# Editing a helical minibinder against a bacterial DUF985 protein

The target was a bacterial DUF985 domain-containing protein, and the starting design was a 79-residue minibinder. All structures and outcomes here were computed by a model; none was measured experimentally.

Target: MSAPEPALPDDARRIVDTLGMQPHPEGGWYVETLRDPDPAGGRDRSTAIYYLLATGEHSHWHRVDAVEIWHWHAGSPLDLGVSVDGQSATTLLLGPDLANGQLPQGIVPEGAWQSARSTGQWTLVGCTVAPGFHFEGFELAPPDWSPGQG

Starting design: NKREKAFKFYKKKFKIALKMVKRARKKIKKSHHHHDDDSLERQLKNLIDMLKMFYKQARKYAKNKDDLKEALKELIKIL

Computed backbone of the complex, before any changes:
Amino acid sequence: MSAPEPALPDDARRIVDTLGMQPHPEGGWYVETLRDPDPAGGRDRSTAIYYLLATGEHSHWHRVDAVEIWHWHAGSPLDLGVSVDGQSATTLLLGPDLANGQLPQGIVPEGAWQSARSTGQWTLVGCTVAPGFHFEGFELAPPDWSPGQG
Amino acid sequence: NKREKAFKFYKKKFKIALKMVKRARKKIKKSHHHHDDDSLERQLKNLIDMLKMFYKQARKYAKNKDDLKEALKELIKIL
Repeated sequence: MSAPEPALPDDARRIVDTLGMQPHPEGGWYVETLRDPDPAGGRDRSTAIYYLLATGEHSHWHRVDAVEIWHWHAGSPLDLGVSVDGQSATTLLLGPDLANGQLPQGIVPEGAWQSARSTGQWTLVGCTVAPGFHFEGFELAPPDWSPGQG
Repeated sequence: NKREKAFKFYKKKFKIALKMVKRARKKIKKSHHHHDDDSLERQLKNLIDMLKMFYKQARKYAKNKDDLKEALKELIKIL
């Protein structure tokens, strides 16, 4: 919307500065740490980023033409939404507390819709995509779209 | 309305992507040696593809061609 983005908490700002992250158009902050080319040419074999989401920042529903893996690294747990068919969605709670239903890794199947938001002040994750991410295979849903609700 | 909201949404993403492309180009110009050339060039190509995609989505929802006149000028400079 037109509201300014909230200021980063001090811990999150230190992470952004340390890792050399920049704003992401979808929200949050990222830095690409790997783009692994195929020696034969064509599509990269994999890509990886660090991704940070603070309170009020959302990775809006989008999909990619490859498997994507989210790796929780620090901060609050992350709500990762997944919708294979665009009609129903599940939410995975990414974080370190295995005893209370969190898992530090979440897997998004190729072509599935995905969304993300921190459940607290901020969350740092890694995101890997294989074969490598490219915008030819990326789709960002319109702003009011969500699975099953159009 | 929903059409105008979508237009503003994708146009904002285009503006962010444009800043990222410009920043990436500066990094490449400052590179003096081979070490990161291929990686930086692939990252730049990927960012330009993102810029094109957001332009296309914004164009889909625009009421008038003139609503994206400046964005098109910027896109042409990048291409």

The binder laid two helices against the target. From the first, Lys5, Phe9 and Tyr10 met the target's Leu140 to Asp144 stretch, while Lys13, Ile16 and Met20 gathered around its Pro25. The second helix ran from the target's Arg35 past its Phe135 to its Leu140.

Each variant edited the binder and was compared with the current lead, initially the starting design.

## The target's Phe135 to Asp144 stretch

The first variant changed lysine 5 to tyrosine, phenylalanine 9 to histidine and arginine 42 to leucine. Lys5 had formed a salt bridge with the target's Asp144, Phe9 had rested on its Leu140 and Pro143, and Arg42 on its Arg35 and Pro37. The set was predicted to be strongly deleterious. Tyr5 and His9 both met only the target's Pro143, and Leu42 shifted to its Glu32. Losing the charge pair and the cover over Leu140 probably hurt.

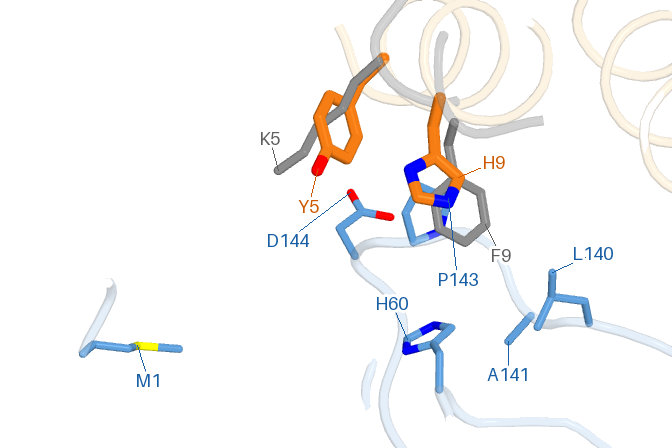
Lysine 5 to tyrosine and phenylalanine 9 to histidine near the target's Leu140, Pro143 and Asp144, with old side chains gray, new ones orange and target residues blue. Dashes in these pictures mark polar contacts in a single prediction; some don't hold up in repeat predictions, and the text doesn't count them.

Next came tyrosine 10 to glutamine, methionine 53 to arginine and phenylalanine 54 to tryptophan. Tyr10 had hydrogen-bonded to the target's Leu140 backbone, Met53 had touched its Phe135 and Phe138, and Phe54 its Pro25 and Leu140. By the model, binding became much less likely. No reliable placement emerged, though charge and extra bulk may have suited this nonpolar patch poorly.

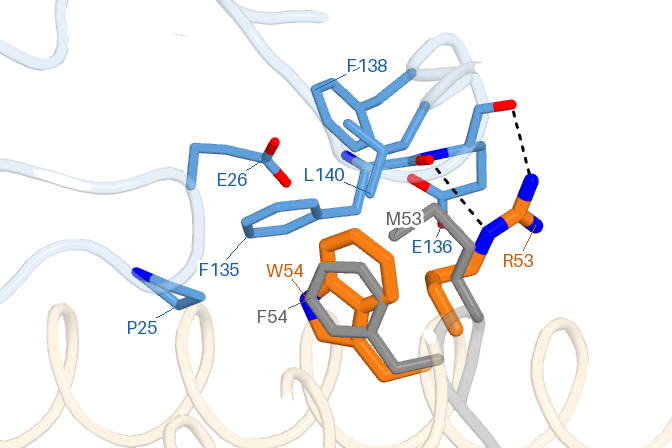
Phenylalanine 54 to tryptophan and methionine 53 to arginine beside the target's Pro25, Phe135, Phe138 and Leu140.

Another variant combined lysine 5 to arginine, methionine 53 to tyrosine and alanine 71 to leucine. Lys5 had paired with the target's Asp144, Met53 had lain against its Phe135 and Phe138, and Ala71 had no lasting target contact. These edits were predicted to be beneficial, and all entered the current lead. Arg5 kept the salt bridge, and Leu71 stayed off the interface. Tyr53 met the target's Phe138 and hydrogen-bonded to its Leu140 backbone, plausibly helping by combining ring packing with a polar anchor.

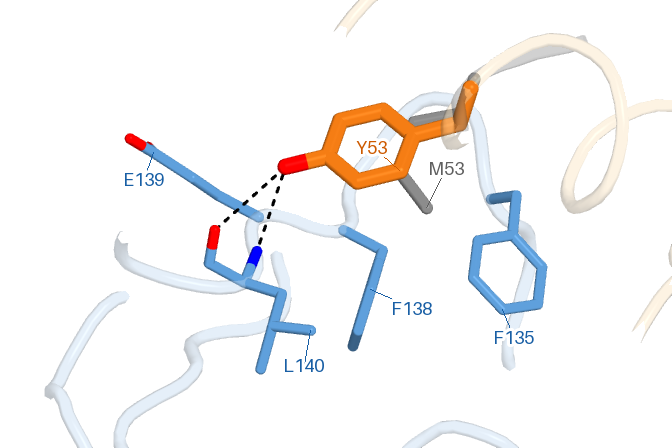
Methionine 53 to tyrosine beside the target's Phe135, Phe138 and Leu140.

Lysine 2 to histidine then accompanied two reversions, arginine 5 to lysine and tyrosine 53 to methionine. Lys2 had grazed the target's Asp144, Arg5 had paired with it, and Tyr53 had bonded to its Leu140 backbone. This variant was far less likely to bind, by the model. His2 and Lys5 both engaged the target's Asp144, and the binder's Gln57 took over the backbone bond. Contacts thus explained little, but since Leu71 remained, the result hinted that Arg5, Tyr53 or both mattered.

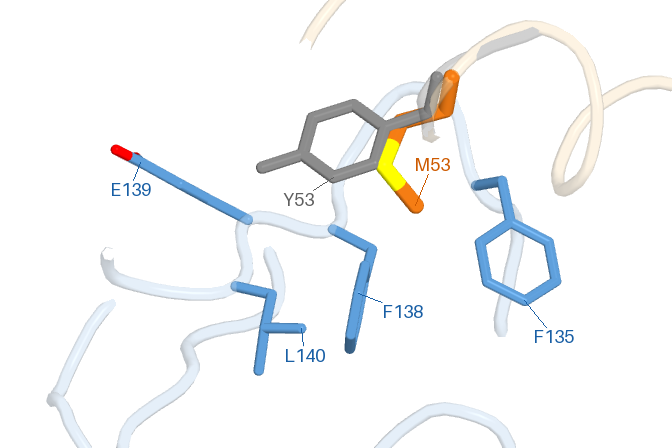
Tyrosine 53 to methionine near the target's Phe135, Phe138 and Leu140.

## The target's Pro25, Phe135 and Leu140 surface

Arginine 5 to lysine recurred with phenylalanine 9 to proline and isoleucine 16 to leucine. Arg5 had bridged to the target's Asp144, Phe9 had covered its His60, Leu140 and Pro143, and Ile16 had touched its Pro25. The predicted effect was severely deleterious. Leu16 added the target's Pro23, but positions 5 and 9 lost steady contact. Proline lacks a backbone amide hydrogen and may have distorted the helix.

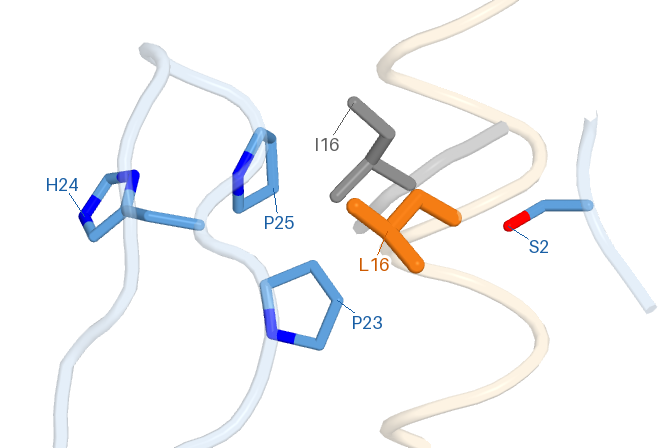
Isoleucine 16 to leucine beside the target's Pro23, His24 and Pro25.

The following edits were lysine 19 to phenylalanine, asparagine 46 to serine and aspartate 49 to leucine. Lys19 had brushed the target's Met1, while Asn46 and Asp49 had flanked its Phe135. The model judged the variant less likely to bind. Leu49 still met that ring, but Phe19 and Ser46 held no steady contact, perhaps leaving a greasy group exposed and a small gap.

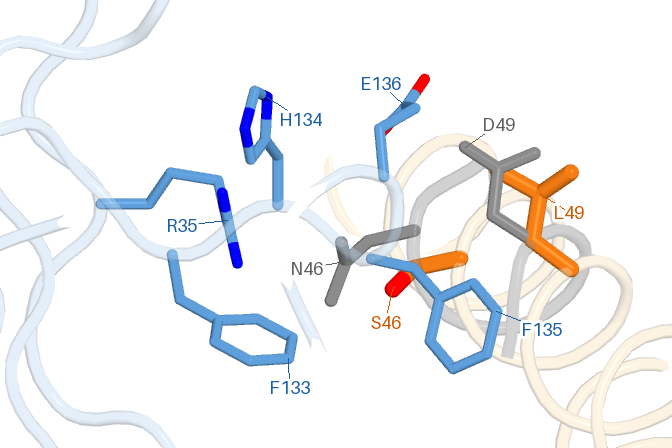
Asparagine 46 to serine and aspartate 49 to leucine near the target's Arg35 and Phe135.

Tyrosine 10 to glutamate was tried with glutamine 43 to aspartate and phenylalanine 54 to leucine. Tyr10 had bonded to the target's backbone at Leu140 and Ala141, Phe54 had touched its Pro25 and Leu140, and Gln43 had no stable partner. Together they were predicted to be highly deleterious. The binder could not be placed with confidence, possibly because both rings were gone and the new acids faced an already acidic target.

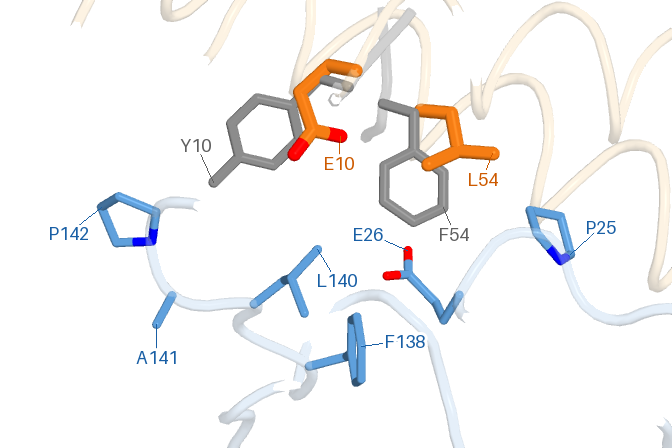
Tyrosine 10 to glutamate and phenylalanine 54 to leucine by the target's Pro25, Leu140 and Ala141.

A further variant carried alanine 6 to serine, lysine 13 to glutamate and lysine 19 to tyrosine. Ala6 and Lys19 had only skimmed the target, whereas Lys13 had lain across its Pro25 and Leu140 and bonded to the Pro25 backbone. Binding was much less likely, by the model. The complex had no dependable arrangement; glutamate could not donate that hydrogen bond and may have repelled the target's Glu26.

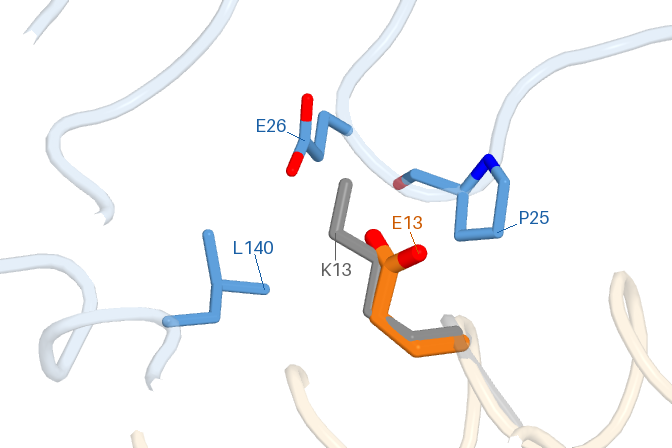
Lysine 13 to glutamate beside the target's Pro25, Glu26 and Leu140.

Then came phenylalanine 9 to aspartate, isoleucine 16 to valine and arginine 42 to aspartate. Phe9 had covered the target's His60, Leu140 and Pro143, Ile16 had met its Pro25, and Arg42 had touched its Arg35 and paired with its Asp44. The prediction was strongly deleterious. Docking was again uncertain, perhaps because one acid replaced nonpolar packing and the other reversed a charge pair.

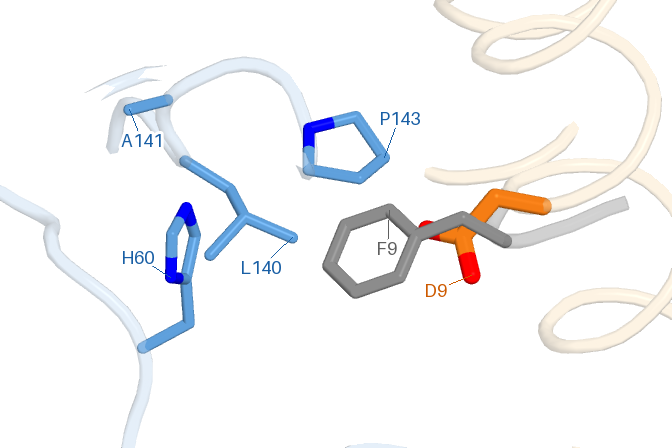
Phenylalanine 9 to aspartate near the target's His60, Leu140 and Pro143.

Arginine 5 to histidine was joined by lysine 13 to tyrosine and arginine 23 to glutamine. Arg5 had paired with the target's Asp144, Lys13 had held its Pro25 and Leu140, and Arg23 had grazed its Gln22 and Pro23. The model rated this variant far less likely to bind. Tyr13 preserved the lysine's contacts, His5 offered a hydrogen bond in place of the salt bridge, and Gln23 had no steady partner. Shedding positive charge may have been the cost.

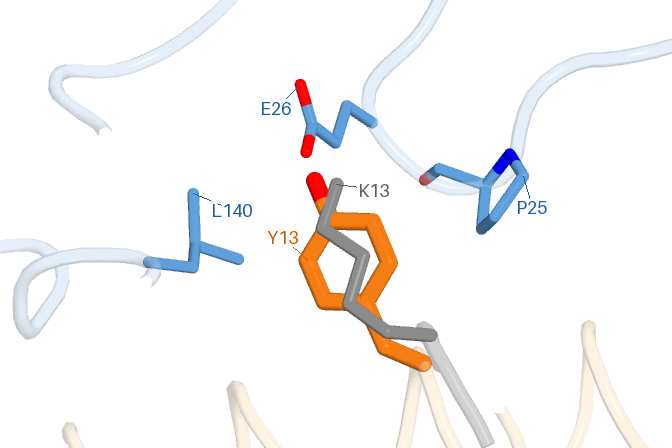
Lysine 13 to tyrosine beside the target's Pro25, Glu26 and Leu140.

The next set was phenylalanine 9 to leucine, lysine 19 to arginine and methionine 50 to alanine. Phe9 had spanned the target's His60, Leu140 and Pro143, Met50 its Pro25 and Phe135, and Lys19 had skimmed its Met1. A large deleterious effect was predicted. Leu9 retained only the target's Pro143 and Ala50 only its Phe135, while Arg19 made no lasting contact. The smaller side chains probably underfilled the interface.

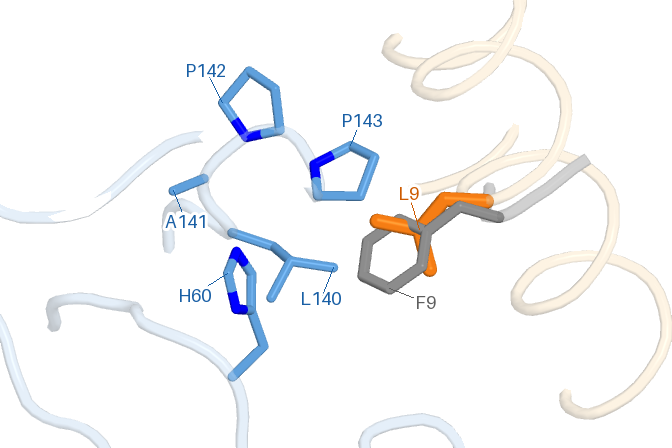
Phenylalanine 9 to leucine near the target's His60, Leu140 and Pro143.

## The target's Pro23 to Glu26 turn

Isoleucine 16 to phenylalanine arrived with arginine 42 to glutamine and glutamate 74 to lysine. Ile16 had touched the target's Pro25, Arg42 its Arg35 and Asp44, and Glu74 nothing steadily. By the model, the variant was more likely to bind, and it became the current lead. Phe16 spread over the target's Pro23, His24 and Pro25, a plausible gain because aromatic rings stack well on proline. Gln42 lost the salt bridge but stayed on the target's Arg35, and Lys74 remained off the interface. The binder's Asn46 also gained a hydrogen bond to the target's Glu32. No edit could be credited alone.

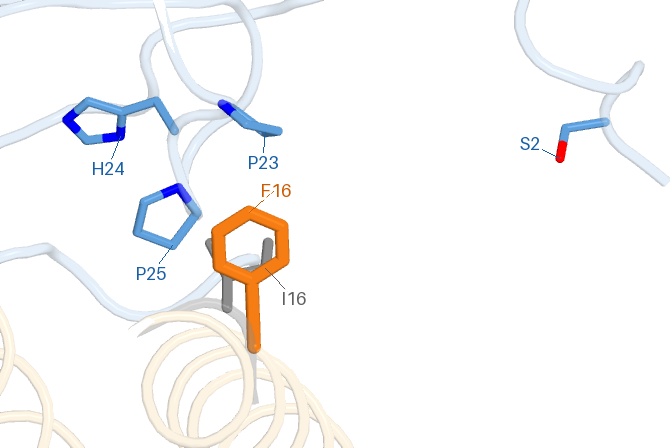
Isoleucine 16 to phenylalanine beside the target's Pro23, His24 and Pro25.

Lysine 13 to arginine, methionine 50 to arginine and lysine 63 to alanine followed. Lys13 and Met50 had shared the target's Pro25, while Lys63 had no regular partner. The combination was predicted to be deleterious. Arg13 moved to the target's Glu26, losing the backbone bond, and Arg50 kept the methionine's partners, possibly at the price of burying a charge.

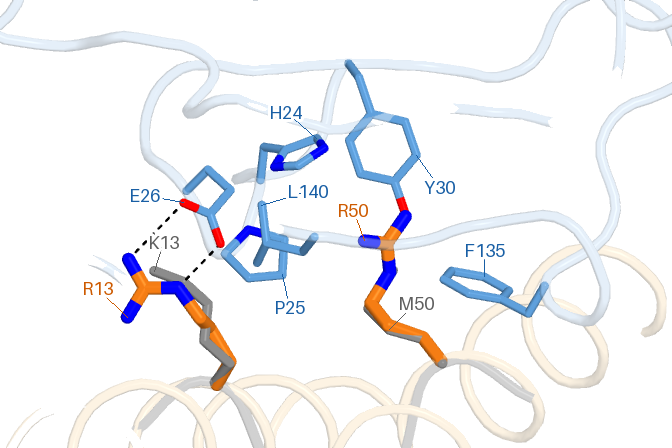
Methionine 50 to arginine and lysine 13 to arginine around the target's Pro25, Glu26 and Phe135.

Lysine 13 to arginine returned with histidine 33 to glycine and asparagine 46 to valine. Lys13 had bonded to the target's Pro25 backbone, Asn46 to its Glu32, and His33 had lain away from the interface. Here the predicted effect was neutral, and the current lead stood. Both hydrogen bonds disappeared, but Arg13 rested on the target's Pro25, and the binder's Met20 picked up the target's Pro25 and Tyr30. Neither bond seemed indispensable.

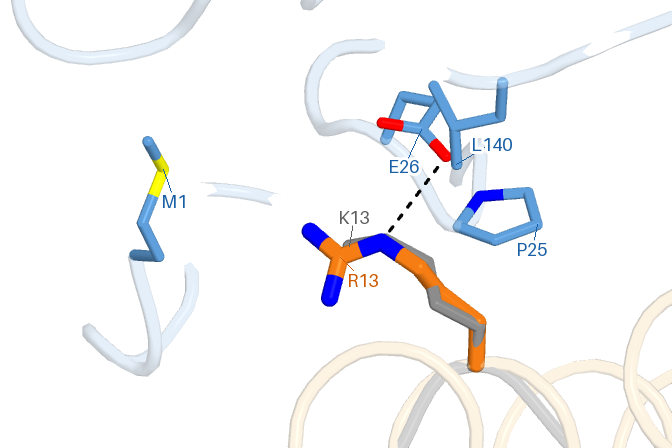
Lysine 13 to arginine near the target's Pro25, Glu26 and Leu140.

Methionine 50 to arginine was also tested with isoleucine 28 to valine and leucine 75 to methionine. Of the old residues, only Met50 had steadily touched the target, at Pro25 and Phe135. Binding was less likely, by the model. Arg50 kept those contacts and added a salt bridge to the target's Glu26, while the binder's Lys13 slipped off the target's Leu140. This second decline with Arg50 suggested that charge fitted poorly there.

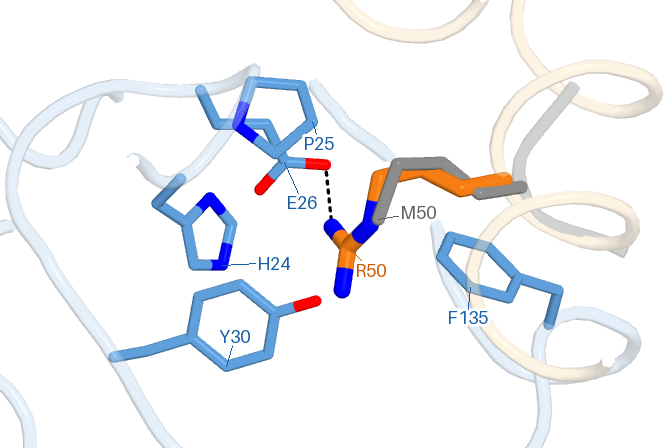
Methionine 50 to arginine beside the target's Pro25, Glu26 and Phe135.

Another variant made the edits tyrosine 10 to methionine, phenylalanine 16 to histidine and methionine 50 to tryptophan. Tyr10 had bonded to the target's Leu140 and Ala141 backbone, Phe16 had covered its Pro23 to Pro25, and Met50 its Pro25 and Phe135. They were predicted to be severely deleterious. Trp50 reached further, adding the target's His24, Phe133 and Phe138, but Met10 lost the hydrogen bonds and His16 made only glancing contact. Those losses, or crowding by tryptophan, may have outweighed the broader packing.

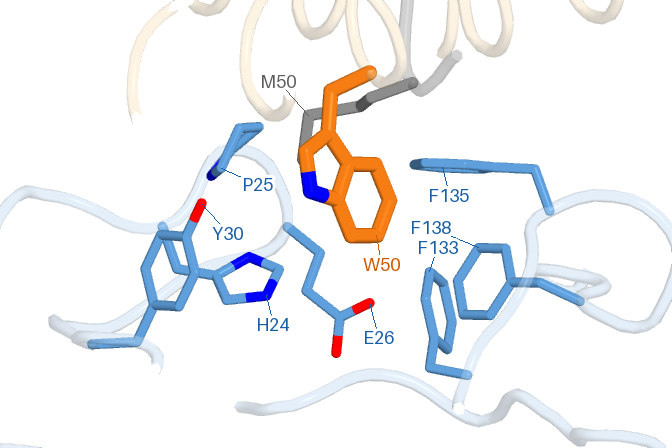
Methionine 50 to tryptophan among the target's His24, Pro25, Phe133, Phe135 and Phe138.

## The whole interface

The best design carried Arg5, Phe16, Gln42, Tyr53, Leu71 and Lys74. By the model, it was far more likely to bind than the start, with a confidently predicted interface.

Final design: NKRERAFKFYKKKFKFALKMVKRARKKIKKSHHHHDDDSLEQQLKNLIDMLKYFYKQARKYAKNKDDLKELLKKLIKIL

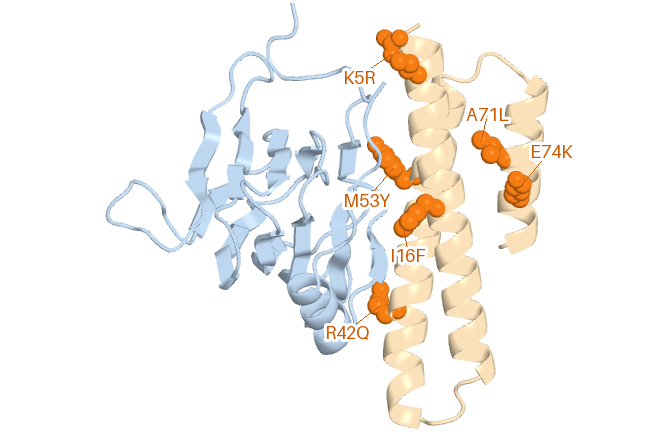
The final complex, with the target pale blue, the binder pale orange and side chains that differ from the start as orange spheres.

Although edits were never tested singly, the predictions favored aromatic cover over the target's Pro25 and Leu140: binder Phe9, Phe16 and Phe54, with Tyr10 and Tyr53 also hydrogen-bonding to the target's backbone. They favored arginine at binder position 5 opposite the target's Asp144, lysine or arginine at 13, and flexible, uncharged methionine at 50 between the target's Pro25 and Phe135. Neutral glutamine served at 42. They disfavored acids at 9, 10, 13 or 42, proline in the first helix, smaller replacements for the aromatic rings, and arginine, alanine or tryptophan at 50.